Engineer: The target is a bacterial pyridoxamine 5'-phosphate oxidase-related protein, or possibly one domain of it, and the design is a 69-residue minibinder.

Target sequence: MEPLTQEEIEILLKEQEDGVLGLSDREDPYCIPMGYQYIDKSIYLSFFQTGRKWSYLTKNKKVCFNVFRWDDDRSSWQSVIIDGVLEKVTYIDEIKKVIEANKIRFGLEDSYLEKKIQYYKNSMENEKALKIYKIIPSKTGGSKMKRALGTSPLWKNQK

Starting binder: LSRSDYYDARQIVRELAFDPDLLDNGDDDDEELREAFEEIFREAYRILRRFGDYDLARVARELYEEALR

Structure prediction before any mutation:
Amino acid sequence: MEPLTQEEIEILLKEQEDGVLGLSDREDPYCIPMGYQYIDKSIYLSFFQTGRKWSYLTKNKKVCFNVFRWDDDRSSWQSVIIDGVLEKVTYIDEIKKVIEANKIRFGLEDSYLEKKIQYYKNSMENEKALKIYKIIPSKTGGSKMKRALGTSPLWKNQK
Amino acid sequence: LSRSDYYDARQIVRELAFDPDLLDNGDDDDEELREAFEEIFREAYRILRRFGDYDLARVARELYEEALR
């Protein structure tokens, strides 16, 4: 197992679409899959302020976020873990950056920008609407490993 | 309807698929939350069918019905 370089971390985070958000209410752990965007070295998440994840986040904003990938032939994997604190995104200029990233990533039409900007402006005071958060990182690390199953010393001489 | 409407509908289905507790605010009497999500999922279902994504539309309905139990 080898550490990822910073460039390899950047590539993984830019290329993947989903990760697992790790939470704690200071008593119990919880984790949940979540789509994200990686913009200007920050992870952005969008979610509704509902459900079990929200009951945890109201008690503790500290999180970890894991992005994982097998390569296509399953000969290796890469993993990045980001420790940090979730912070709500409230500035419209920062919200626009997330919307623009979505438009580019998914090949959406120009009218998408105006529609979504207006959505977030109109729902700013509505706590039941979709919200954008970002992770303020405290630690980022990554690992990679080539498949060694069947060649490991641990597997040898088994009956 | 446009490509972005299909994208939004798909993302709403993914929200519930990733978070089975999405509709559960811990408050049994939050009717406004339930009504808001019902409107959102009904519209997503309609859009997915208009774009011919019948498999995802079925998933959206099944996930939403399960979440209401």

What does the site look like?

Analyst: The target presents nonpolar side chains, including P33, M34, F48, F106 and L108, among charged ones such as D18, K53, E109, K115, K116 and K128. The binder meets them with two helices and adjoining loops. All structures and binding effects here are computed, not measured. Each step is compared with the reference, the best design so far.

Engineer: What does E15R+D30Q do to binding?

Analyst: Predicted binding becomes much weaker. The binder's E15, in its first helix, rests against the target's F48, whereas arginine only grazes the target's S46 and L130. In the binder's loop, neutral Q30 gives up D30's salt bridge to the target's K128. Either loss could matter.

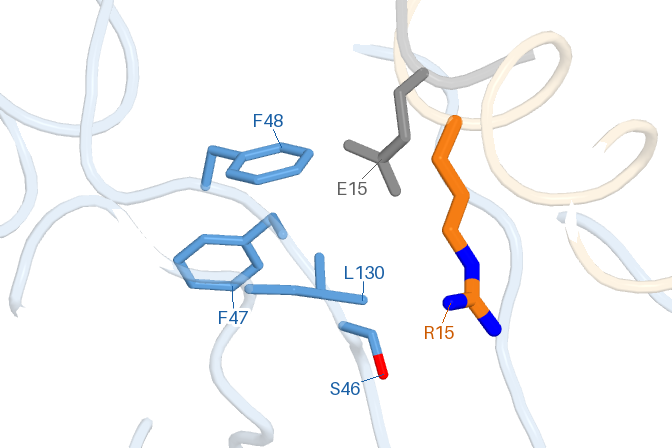
E15R beside the target's S46, F48 and L130, with the old side chain gray, the new one orange and target residues blue. Each close-up shows one of several predicted models, with close polar atoms joined by dashes; some don't hold up in repeat predictions, and the text doesn't count them.

Engineer: Does F18Y+D19H bind less or more avidly than the reference?

Analyst: Far less avidly in the prediction, with no reliable pose. The binder's F18, ending the first helix, lies against the target's D18, P33 and M34, and its neighbor D19 pairs with the target's K53. Tyrosine's hydroxyl may suit that largely nonpolar patch poorly, and histidine removes the negative charge.

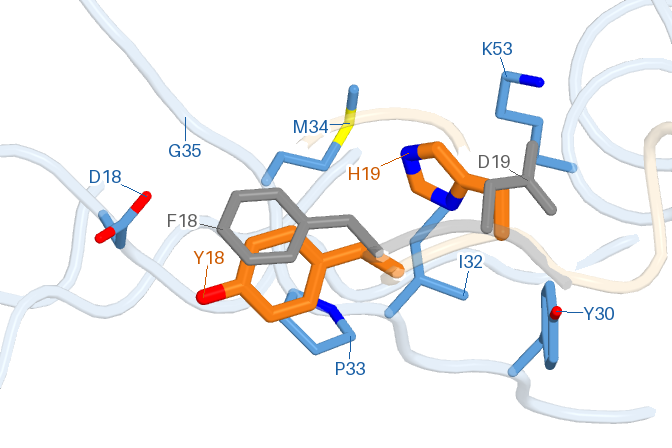
F18Y and D19H near the target's D18, P33, M34 and K53.

Engineer: Is R3Q+D8E+E15Q likely to be harmful?

Analyst: Yes, likely very harmful, and the binder's placement becomes uncertain. In the reference's first helix, R3 hydrogen-bonds to the backbone of the target's F106 and G107, D8 pairs with its K115 and K116, and E15 touches its F48. Shortening R3 or lengthening D8 might spoil that geometry, but no single cause is identifiable.

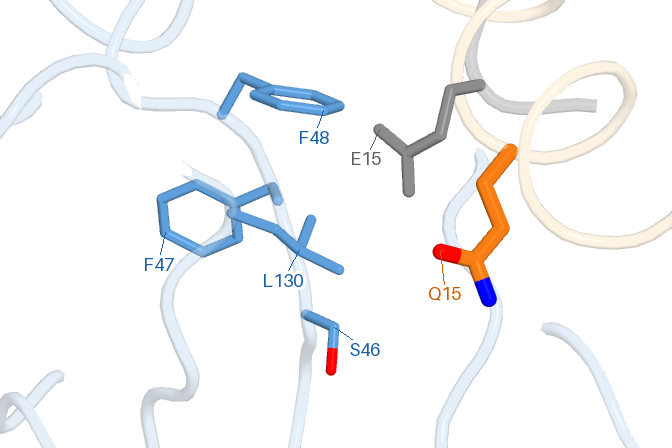
E15Q, overlaid on the reference pose, near the target's S46 and F48.

Engineer: True or false: S2R+Y7K+D30Y would cost some binding.

Analyst: True, a large loss is predicted, without a dependable pose. The binder's Y7, in the first helix, nestles against the target's F106, L108 and Y112, an unpromising home for charged lysine. The loop replacements remove the serine that hydrogen-bonds to the target's E109 and the aspartate that pairs with its K128.

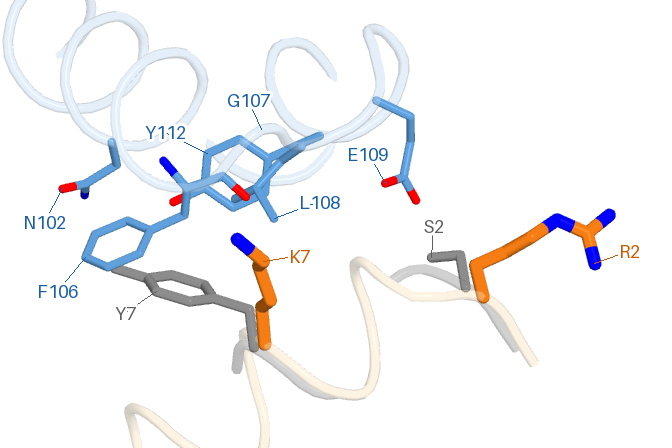
Y7K and S2R, overlaid on the reference pose, near the target's F106, L108, E109 and Y112.

Engineer: How does Y7G+L33Q affect binding?

Analyst: It is predicted to weaken sharply, and no convincing pose emerges. Glycine removes the binder's ring from the target's F106 and L108 and may loosen the helix. Glutamine puts a polar group where L33, in the second helix, leans on the target's T50 and K128.

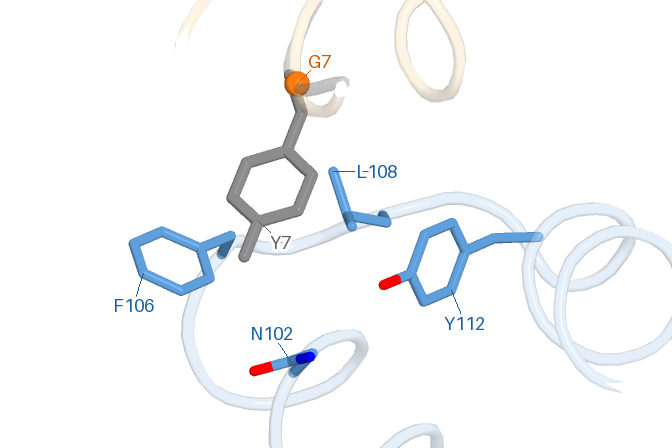
Y7G, overlaid on the reference pose, near the target's F106, L108 and Y112.

Engineer: Is D19I+D21Y a weaker or stronger binder?

Analyst: Much weaker, by prediction, with its position unresolved. In the reference loop, D19 touches the target's I32 and pairs with its K53, while D21 lies against its G51 and R52. Replacing both acids with bulky neutral residues plausibly sacrifices attraction to this basic stretch.

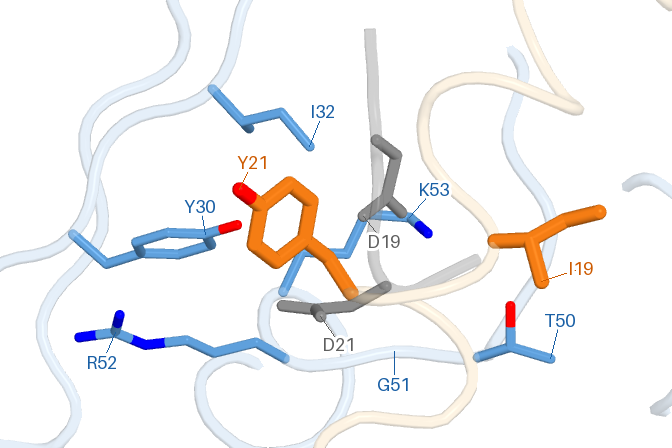
D21Y and D19I, overlaid on the reference pose, near the target's I32, R52 and K53.

Engineer: Would E15D+N25Q+D30N hurt?

Analyst: Yes, it is expected to hurt badly. The binder's shorter D15 no longer reaches the target's F48, and uncharged N30 loses the bridge to its K128. Loop position 25 only brushes the target with either side chain. The binder's L22 also slips off the target's F48, so the effects spread beyond the replaced residues.

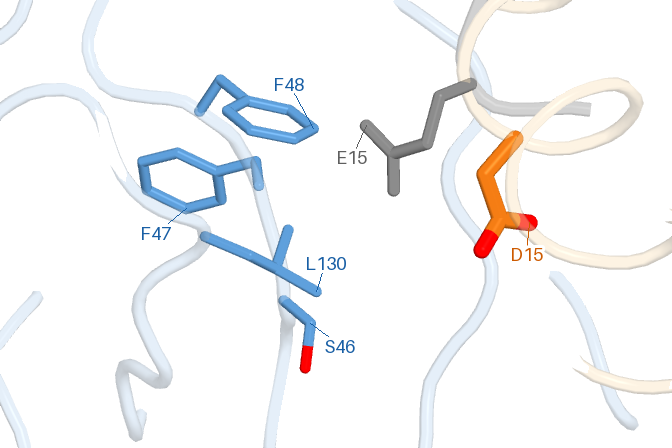
E15D near the target's S46, F48 and L130.

Engineer: True or false: L22V+I40Q gives up some binding.

Analyst: True, a great deal in the model. The binder's loop residue L22 covers the target's F48. Valine keeps the backbone hydrogen bond to the target's T50 but seems too short for the ring, and the neighboring D24 loses its backbone bond to the target's G51. Position 40, in the second helix, only skims F48 either way.

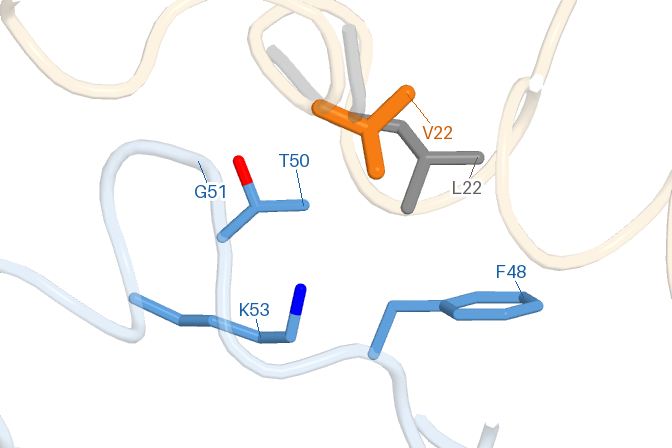
L22V near the target's F48, T50 and G51.

Engineer: What follows from E15M+L22Q?

Analyst: Predicted binding becomes weaker. The binder's M15 settles against the target's S46 and L130, and Q22 gains a hydrogen bond to its K53. However, both positions leave the target's F48. The binder's L16 moves onto that ring, but apparently the new contacts do not compensate.

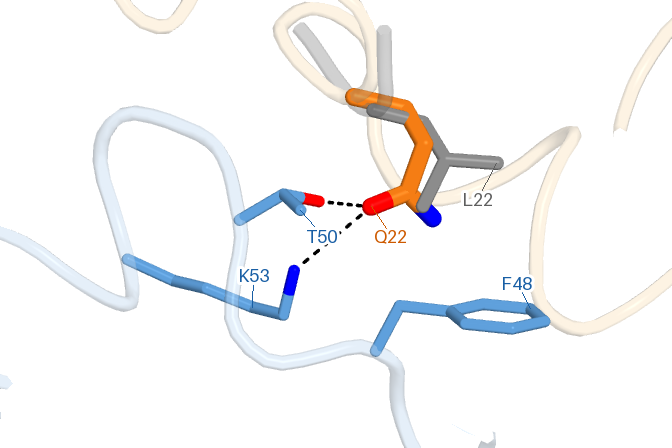
L22Q near the target's F48, T50 and K53.

Engineer: Does Y7V+D30G bind less or more tightly?

Analyst: Far less tightly, according to the prediction. The binder's V7 still touches the target's F106 and L108 but misses Y112, and the binder's S2 and S4 lose hydrogen bonds to the target's E109. G30 cannot pair with the target's K128. A small hydrophobe may be insufficient at position 7, though the lost charge confounds that reading.

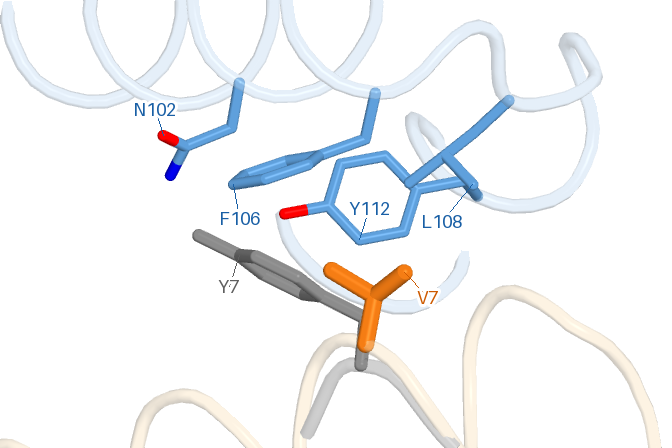
Y7V near the target's F106, L108 and Y112.

Engineer: Is N25T+F37W likely to do harm?

Analyst: Yes, likely harmful. In the binder's second helix, W37 contacts the target's F48 as phenylalanine does, and T25 remains peripheral. Yet the binder's D30 and E32 both lose their bridges to the target's K128, perhaps because the larger ring shifts the helix.

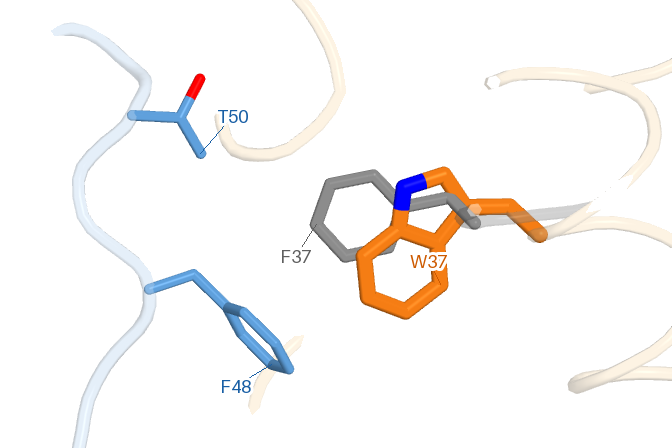
F37W near the target's F48 and T50.

Engineer: True or false: S2D+R14D+D24Y would sacrifice binding.

Analyst: True, the computed loss is large. The binder's D2 trades a hydrogen bond with the target's E109 for a salt bridge with its K115, and Y24 keeps the backbone bond to its G51. In the first helix, R14D breaks the bridge to the target's D18 and puts like charges near each other, a plausible contributor.

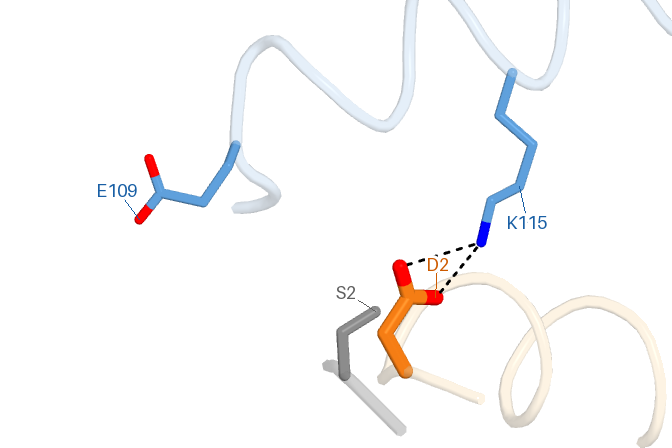
S2D near the target's E109 and K115.

Engineer: What is the consequence of R14I+E32K+F37L?

Analyst: Much weaker predicted binding, and no trustworthy pose. The binder loses the arginine that pairs with the target's D18. In its second helix, E32K turns attraction to the target's K128 into likely repulsion, and F37L removes an aromatic partner of the target's F48.

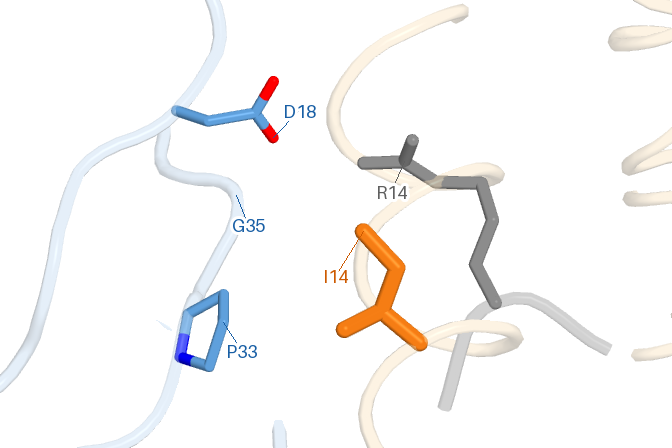
R14I, overlaid on the reference pose, near the target's D18, P33 and G35.

Engineer: Does S4G+E15Q bind less or more avidly?

Analyst: More avidly in the model, so it becomes the reference. The binder's Q15 stays against the target's F48 and hydrogen-bonds to the backbone of its S46, plausibly because an amide can donate where a carboxylate cannot. G4, early in the first helix, loses serine's side-chain contacts but keeps the backbone bond to the target's E109. The binder's D8 now engages the target's Y112, perhaps using the vacated space. Neither replacement earns sole credit, though E15Q's earlier poor showing evidently depends on its companions.

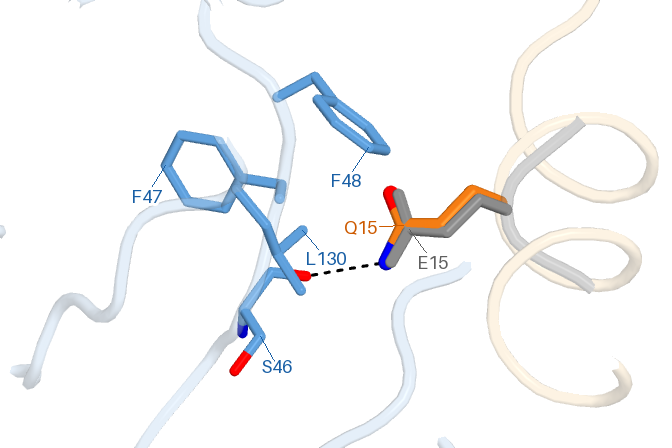
E15Q near the target's S46, F47 and F48.

Engineer: Is S2T+Y7H+A36M likely to be harmful?

Analyst: No, likely beneficial, and these replacements join G4 and Q15 in the new reference. The binder's H7 keeps a ring against the target's F106 and L108 while adding a hydrogen bond to its N102. T2 sits more closely against the target's E109. In the second helix, M36 reaches the target's F48 and K128, where alanine makes no lasting contact. Any of these could contribute.

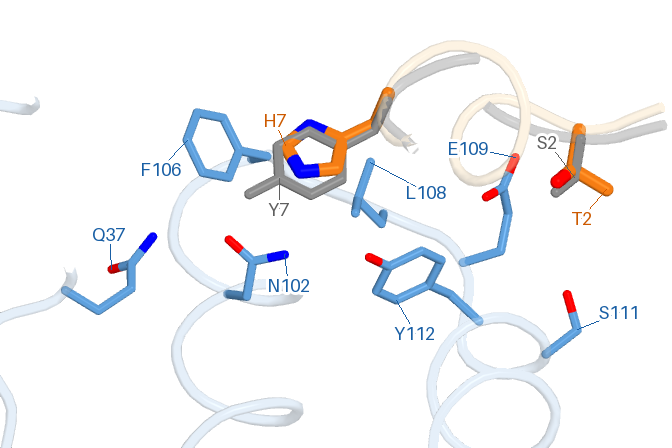
Y7H and S2T near the target's N102, F106, L108 and E109.

Engineer: True or false: Q15S+D30Q would cost some binding.

Analyst: True, predicted binding falls. Serine seems too short to preserve the binder's hydrogen bond to the backbone of the target's S46, and Q30 again forfeits the bridge to its K128. The binder's L22 also leaves the target's F48.

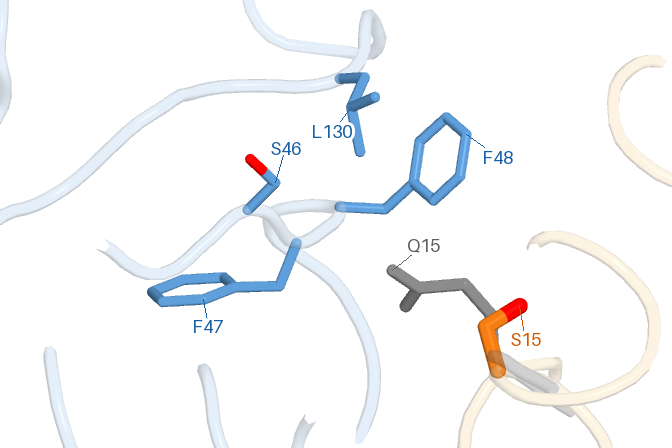
Q15S near the target's S46 and F48.

Engineer: What does G4S+H7Y do?

Analyst: It weakens predicted binding. Restoring the binder's starting residues recovers S4's hydrogen bonds to the target's E109 and K115, and Y7's contact with its Y112. But position 7 no longer bonds to the target's N102, and the binder's D8 disengages from Y112. Glycine and histidine are favored as a pair here, suggesting that which bonds form matters more than how many.

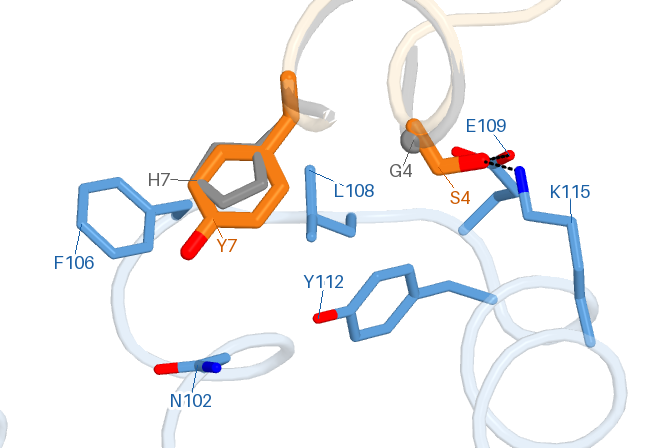
H7Y and G4S near the target's N102, E109, Y112 and K115.

Engineer: Is L16F+F18N+L22Q less or more avid than the reference?

Analyst: Far less avid, as modelled. The binder's F16, in the first helix, gains contact with the target's F48, while Q22 abandons that ring for the target's K53. N18 keeps the target's P33 but loses its D18 and M34. The added aromatic apparently cannot offset the nonpolar surface removed.

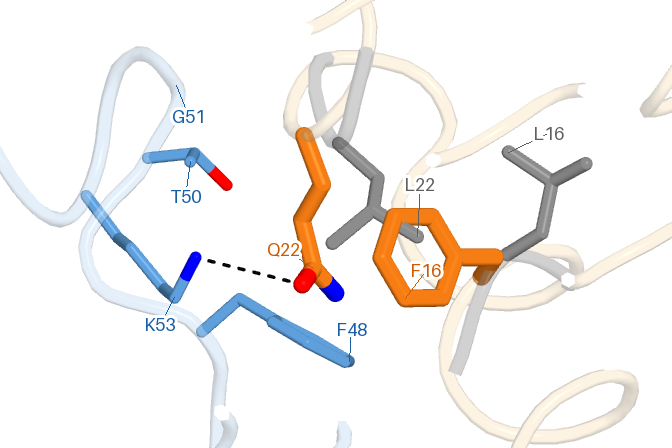
L22Q and L16F near the target's F48, T50 and K53.

Engineer: Would F18Y+L22P+M36D be damaging?

Analyst: Yes, likely very damaging. The binder's Y18 retains only the target's P33. P22 keeps the backbone bond to the target's T50 but loses F48, and D36 makes no stable contact, even with the target's K128 nearby. The binder's I12 also leaves F48, so much of that ring's cover disappears.

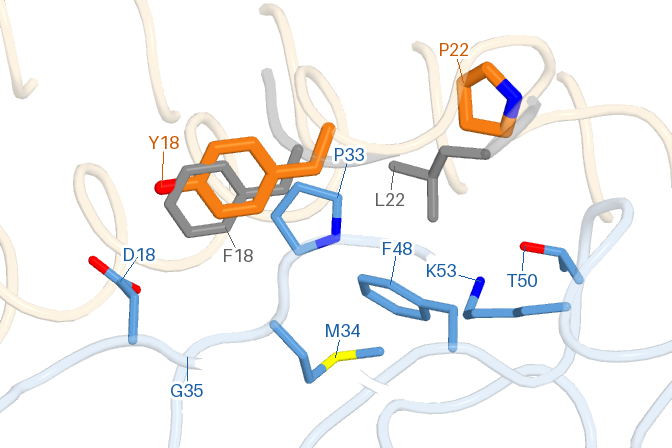
F18Y and L22P near the target's P33, M34, F48 and T50.

Engineer: Which design comes out best overall?

Analyst: The one carrying S2T+S4G+Y7H+E15Q+A36M. Its predicted binding is far better than the starting design's, and its interface is modelled with confidence.

Final binder: LTRGDYHDARQIVRQLAFDPDLLDNGDDDDEELREMFEEIFREAYRILRRFGDYDLARVARELYEEALR

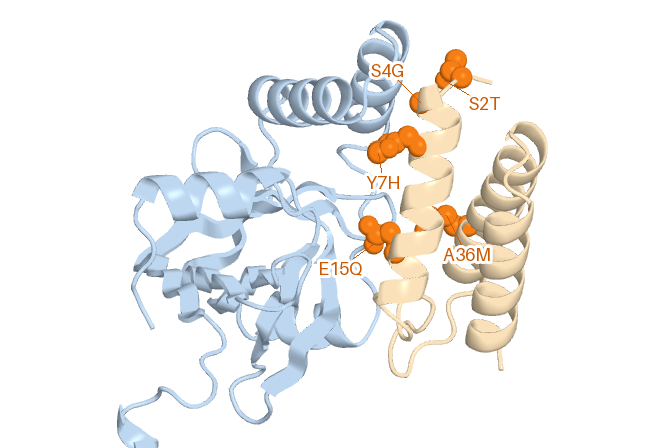
The final complex, with the target pale blue, the binder pale orange and side chains that differ from the start as orange spheres.

Engineer: What does this target want from a binder?

Analyst: The predictions favor nonpolar cover for the target's F48, supplied by the binder's I12, L22, M36, F37 and I40, and phenylalanine at binder position 18 against the target's P33 and M34. At binder position 7 they favor histidine, a ring that touches the target's F106 and L108 and bonds to its N102, together with glycine at 4. At 15 they favor glutamine, which reaches the backbone of the target's S46.

Around that core they favor complementary charges: the binder's R14 for the target's D18, and its acidic D5, D8, D19, D30 and E32 for the target's K115, K116, K53 and K128. Backbone bonds to the target's E109, T50 and G51 complete the interface.

Since replacements always come in groups, individual preferences remain inferences. Still, the predictions argue against removing or reversing those charges, dropping the ring at binder position 7, and putting smaller or more polar side chains at 18 and 22.